Fitting a nanobody to an HTH hxlR-type domain-containing protein

The site on this HTH hxlR-type domain-containing protein poses a mixed chemical problem. One part is helical, with acidic and basic side chains set among hydrophobic ones, and another is a loop rich in isoleucine, proline and glycine. A binder has to cover nonpolar surface while accommodating the charges beside it. All structures and effects on binding here are computed from a model of the interface, and none is measured.

The target sequence: MKIRTVCTCPLEIVHDIMRGKWKTIIVFQLRNGGMGLAELERGIEGITQKMLLQHLGELRAFGLIGKIEPDGYPLRVTYFLTERGEKLLRAVRIMQDIGVEYMLENGQAGILERKGIIPAAEGIPTKK

The starting nanobody: EVQLVESGGGLVQAGGSLRLSCVASGITLSDSLSAWYRQPPGNERDWVATIVLSLIYYADSVKGRFTVSRDNAKNTLYLQMNSLEPEDTATYYCWDGYPQIWGQGTLVTVSS

Numbering is sequential along each chain and follows no antibody scheme. Each trial modifies the template, meaning the best design so far, and is compared with it.

The first trial, W95T, is predicted to impair binding severely. In the template, Trp95 of CDR3 lies against the target's Ile117, Ile118 and Pro119; with threonine, the model cannot place the binder reliably. A small, partly polar side chain probably cannot cover this hydrophobic stretch as the broad indole does.

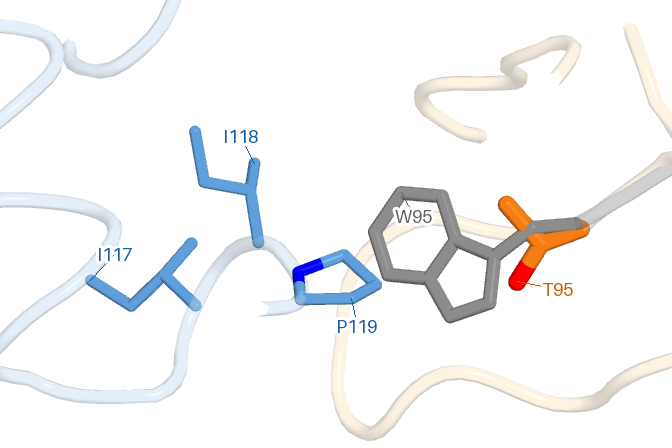
W95T, overlaid on the earlier pose, beside target Ile117, Ile118 and Pro119, with the old side chain gray, the new one orange and target residues blue. Only one of the repeated predictions is pictured each time, with dashes for its possible hydrogen bonds; the text counts only contacts that most of the models share.

With S30D and S34T in CDR1 and I56T in CDR2, the modelled interaction gets stronger. None of these positions touches the target consistently, before or after, so the contacts do not explain the gain, and no single substitution can take credit. All three enter the template.

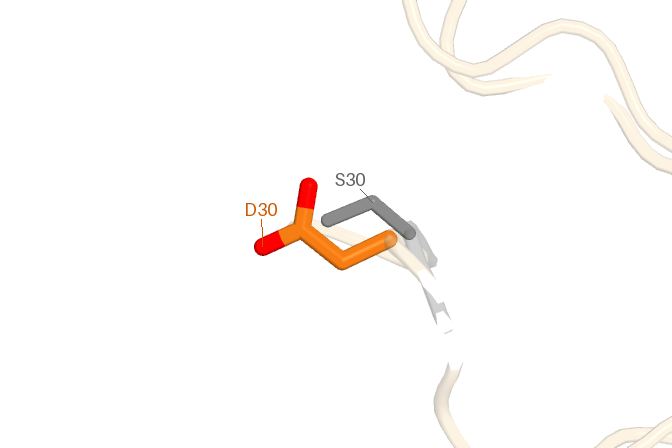
S30D, with no target residue near enough to be drawn.

L33N, in CDR1, is predicted to destabilize the complex greatly. The binder's Leu33 rests on target Val100, whereas asparagine loses that contact and shows a backbone hydrogen bond to target Asp97. The polar link seems a poor exchange for a hydrophobic contact.

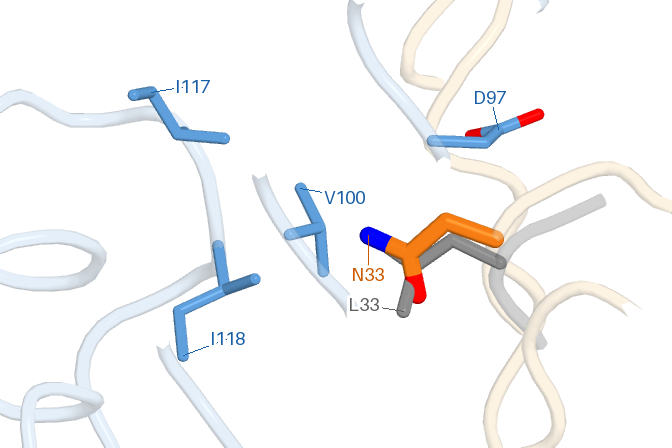
L33N with target Asp97, Val100, Ile117 and Ile118.

Combining L29I, L55K and Y98R gives what is expected to be a weaker binder. Position 29 stays clear of the target. In CDR2, Lys55 forms a salt bridge with target Glu105 but gives up leucine's contact with Leu104. In CDR3, Arg98 loses tyrosine's contact with target Arg31 and brings positive charge close to Arg93. The binder's Ser54 also loses its hydrogen bond to target Glu101, although its Tyr57 gains one to Glu105. Repulsion and lost packing are both plausible causes.

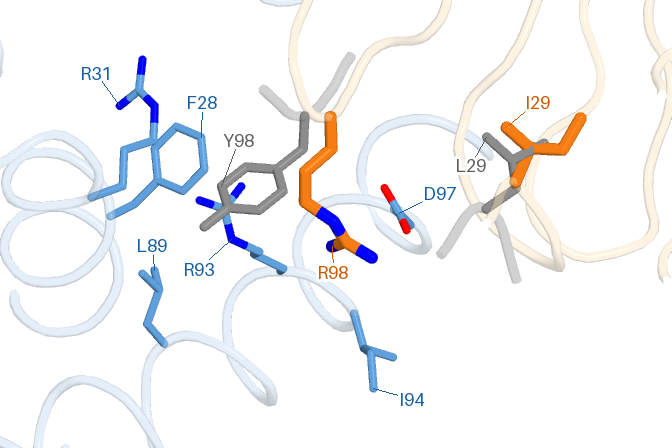
Y98R and L29I with target Phe28, Arg31, Leu89, Arg93, Ile94 and Asp97.

The modelled interaction gets much weaker with D30S, Y57F and Y98R. Restoring Ser30 changes no direct contact, and Phe57 keeps target Leu104 while adding Glu105. Arg98 now forms a salt bridge with target Asp97 but again loses Arg31. The contacts of binder Ser54 with Glu101 and binder Leu55 with Leu104 also suffer. A new salt bridge evidently need not offset other losses, though the blame cannot be apportioned.

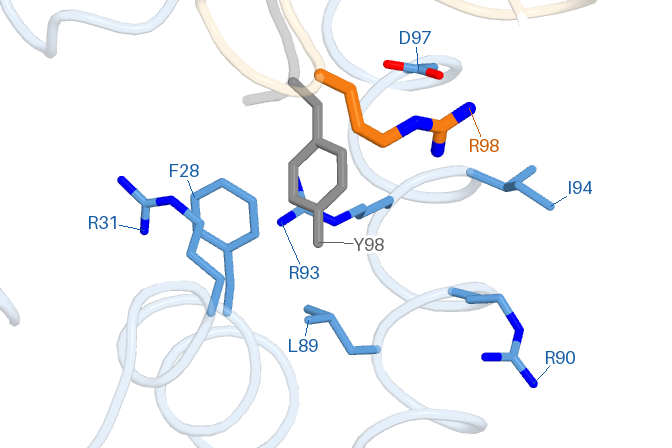
Y98R with target residues including Arg31, Arg93 and Asp97.

Y57L, in CDR2, leaves predicted binding about the same, and the template stays. Leucine meets target Leu104 as tyrosine did, and the binder's framework Trp47 picks up target Gly123. The ring and its hydroxyl appear dispensable.

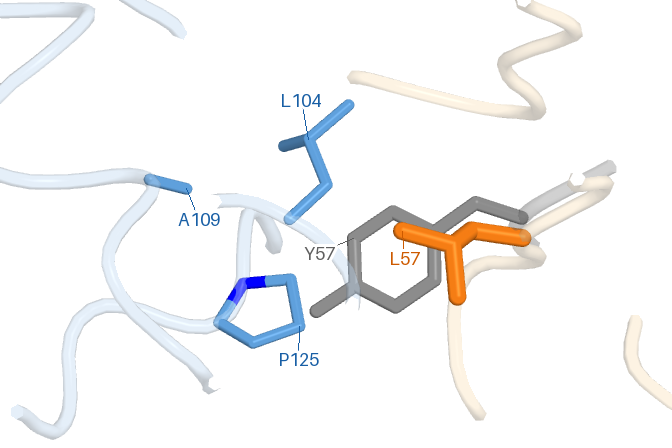
Y57L with target Leu104, Ala109 and Pro125.

L33T, V52G and L53I together are predicted to impair binding badly. In the template, Leu33 touches target Val100, while Val52 and Leu53 of CDR2 lie along the helix at Asp97 and Glu101, with Leu53 also reaching Ile98. The variant has no dependable docking position. Shrinking two side chains and reshaping a third probably spoils the fit against this helix.

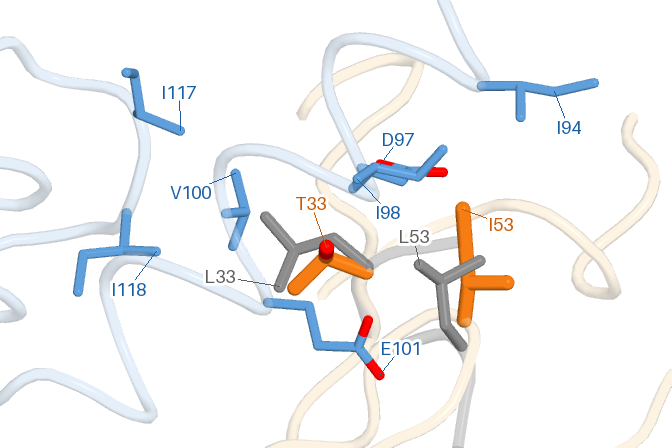
L53I and L33T, overlaid on the earlier pose, with target residues including Asp97, Ile98, Val100 and Glu101.

The next trial, S32R with L53N and Q100W, is expected to yield a far weaker binder. Beforehand, Ser32 of CDR1 grazes target Arg93 and Asp97, Leu53 sits against the helix, and Gln100 of CDR3 hydrogen-bonds to the target backbone at Gly116 and Ile117. Afterward the model settles on no trustworthy arrangement. Added bulk at 32 or 100, or lost hydrophobicity at 53, could each contribute.

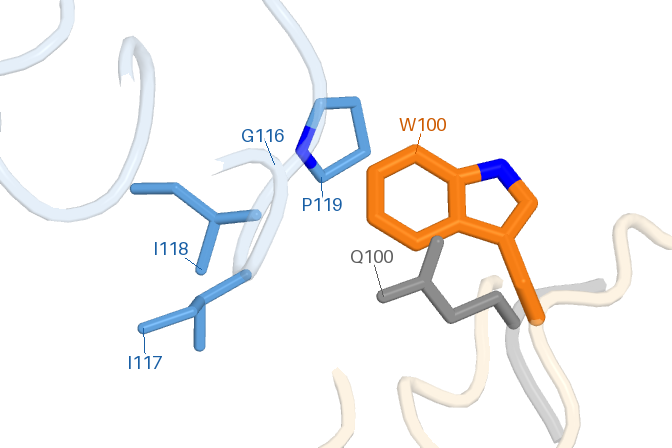
Q100W with target Gly116, Ile117, Ile118 and Pro119.

Y57N makes no clear difference to the modelled interaction and is not kept. Asparagine only brushes target Leu104, while binder Trp95 registers contact with target Ile117. With leucine and asparagine both tolerated, packing from position 57 seems to contribute little.

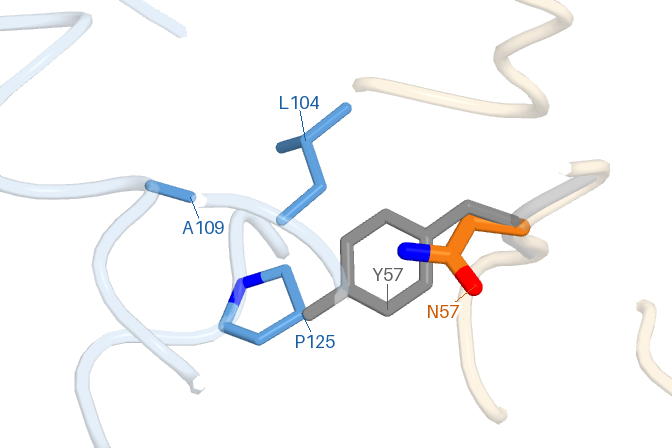
Y57N with target Leu104, Ala109 and Pro125.

L53N, S54Y and Q100N are predicted to destabilize the complex sharply. Asn53 trades leucine's packing along the helix for a hydrogen bond to target Glu101. Tyr54 loses serine's hydrogen bonds to that glutamate, and the shorter Asn100 hardly reaches target Gly116. Binder Leu55 also leaves target Leu104 and Glu105, though Tyr57 gains a hydrogen bond to the latter. The combination appears to loosen the grip on both helix and loop.

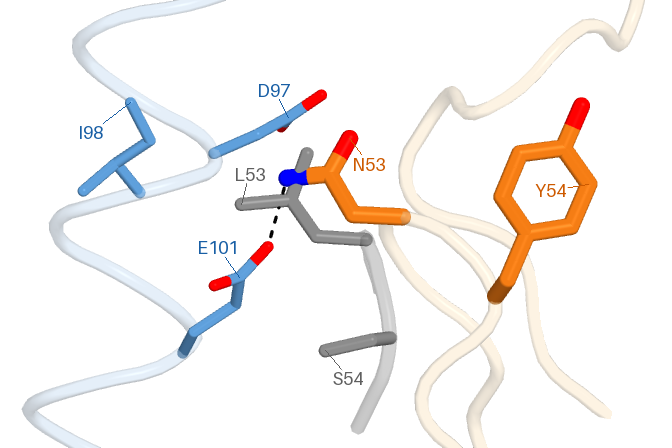
L53N and S54Y with target Asp97, Ile98 and Glu101.

With Q100Y alone, the modelled interaction gets weaker. Tyrosine lies against target Pro119 but forfeits glutamine's hydrogen bonds to the backbone of Gly116 and Ile117. This isolated change suggests that a flexible amide serves the loop's exposed backbone better than an aromatic ring does.

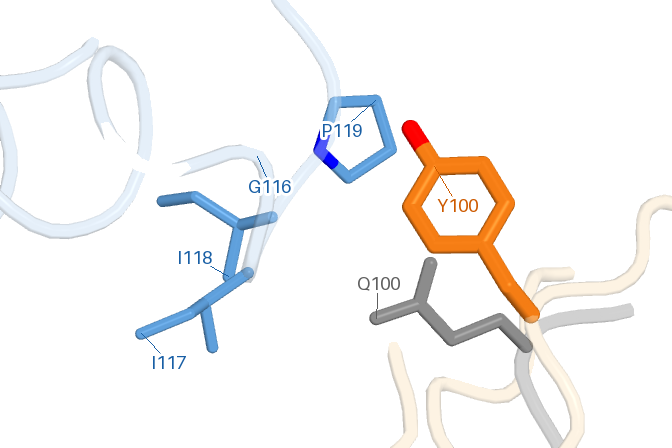
Q100Y with target Gly116, Ile117, Ile118 and Pro119.

T50P, in CDR2, is predicted to impair binding heavily. Threonine and proline both merely skim target Leu104, so the direct contact explains little. Elsewhere, the binder's framework shifts along the target loop: Tyr37 exchanges contact with Ala121 for a hydrogen bond to the Pro119 backbone, and Arg45 loses its bond to Ala120. Proline lacks a backbone NH and may distort the strand that supports CDR2.

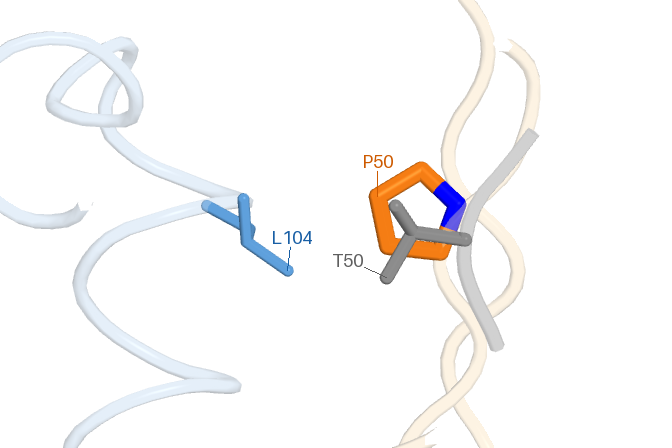
T50P beside target Leu104.

A design carrying L55P, Y57R and Y98V is expected to be a much weaker binder. The model finds no reliable placement for it, whereas the template has Leu55 on target Glu101, Leu104 and Glu105, Tyr57 on Leu104, and Tyr98 on Arg31 and Arg93. Proline may bend CDR2, and valine offers far less surface than tyrosine. Arginine at 57 is never tested alone.

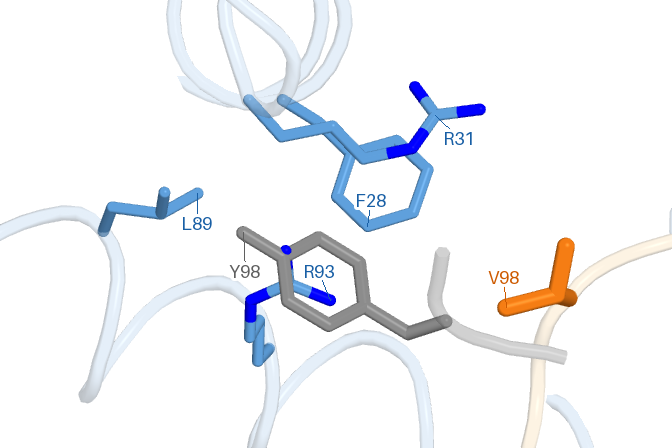
Y98V with target Phe28, Arg31, Leu89 and Arg93.

P99A, in CDR3, is predicted to stabilize the complex and joins the template. Alanine, like proline, makes only glancing contact with target Asn32. The new contacts arise in CDR1, where the Thr28 backbone and Ser32 hydrogen-bond to target Arg93, and Asp30, introduced earlier, forms a salt bridge with it. Removing the rigid proline may let the binder's loops settle closer to the helix.

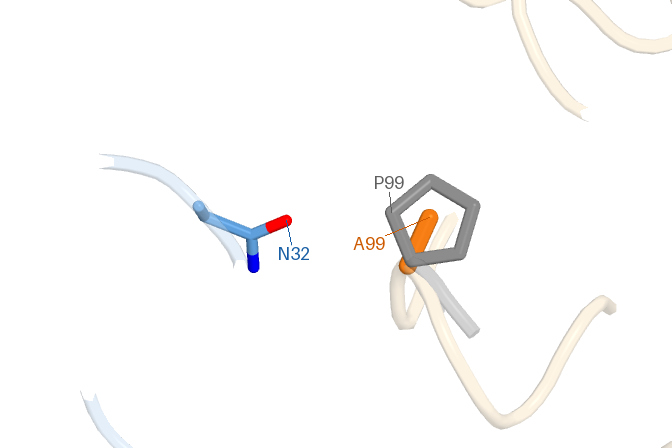
P99A beside target Asn32.

V52F makes the modelled interaction far weaker. The binder's Val52 nestles among target Asp97, Val100 and Glu101, and with phenylalanine no convincing complex emerges. The space probably suits a compact side chain and cannot hold a ring.

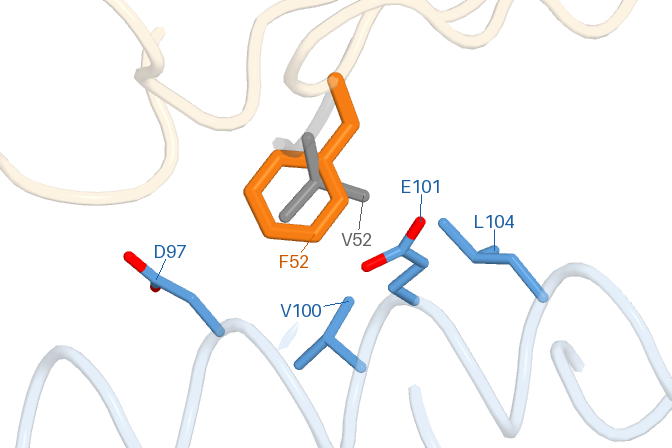
V52F with target Asp97, Val100, Glu101 and Leu104.

Together, V52T, L53I and S54L are predicted to impair binding greatly. Thr52 hydrogen-bonds to target Glu101 but loses Asp97 and Val100. Ile53 shifts from target Ile98 toward Ile94, and Leu54 keeps only a backbone hydrogen bond to Glu101. Binder Thr28 and Asp30 also let go of target Arg93, and Ser32 of Asp97, suggesting that a disturbed CDR2 can unseat CDR1.

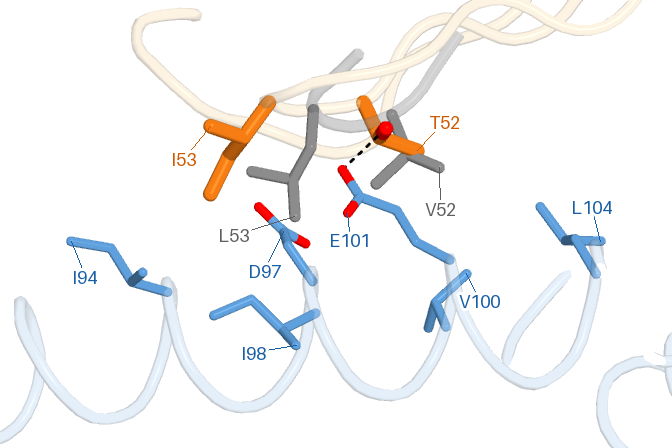
L53I and V52T with target residues including Ile94, Asp97, Ile98, Val100 and Glu101.

L55I leaves predicted binding essentially unchanged and is not adopted. Isoleucine retains target Glu101 but loses Leu104 and Glu105, while binder Tyr57 replaces Ser54 in hydrogen-bonding to Glu101. This edge of the interface seems able to rearrange at little cost.

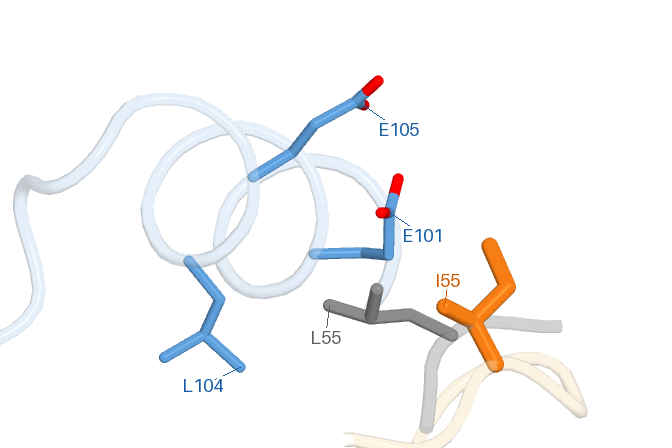
L55I with target Glu101, Leu104 and Glu105.

The best design overall carries S30D, S34T, I56T and P99A. It is expected to be a much stronger binder than the starting nanobody, although confidence in its modelled interface is only moderate.

Its sequence: EVQLVESGGGLVQAGGSLRLSCVASGITLDDSLTAWYRQPPGNERDWVATIVLSLTYYADSVKGRFTVSRDNAKNTLYLQMNSLEPEDTATYYCWDGYAQIWGQGTLVTVSS

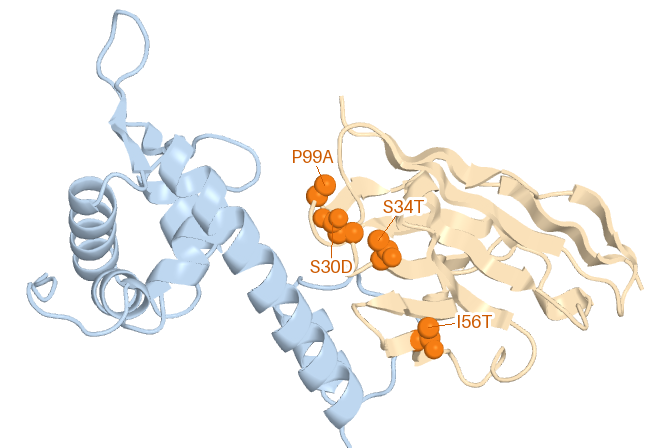
The final complex, with the target pale blue, the binder pale orange and side chains that differ from the start as orange spheres.

For this target, the predictions favor a binder that holds helix and loop together. On the loop, they favor a broad aromatic at binder position 95 over target Ile117 to Pro119, and glutamine at 100 for the neighbouring backbone. Framework Tyr37, Arg45, Trp47 and Trp102 also line this loop, though none is varied. On the helix, they favor leucine at 33 and compact valine at 52 against target Val100, and an acidic residue at 30 to meet Arg93, with alanine in place of proline at 99. Leu53, Ser54 and Tyr98 of the binder look worth keeping, but are only changed in combination, while 57 tolerates variety and 55 accepts isoleucine. The predictions argue against a small residue at 95, a polar one at 33, proline at 50, rings at 52 or 100, and giving up snug packing merely to gain a hydrogen bond or salt bridge.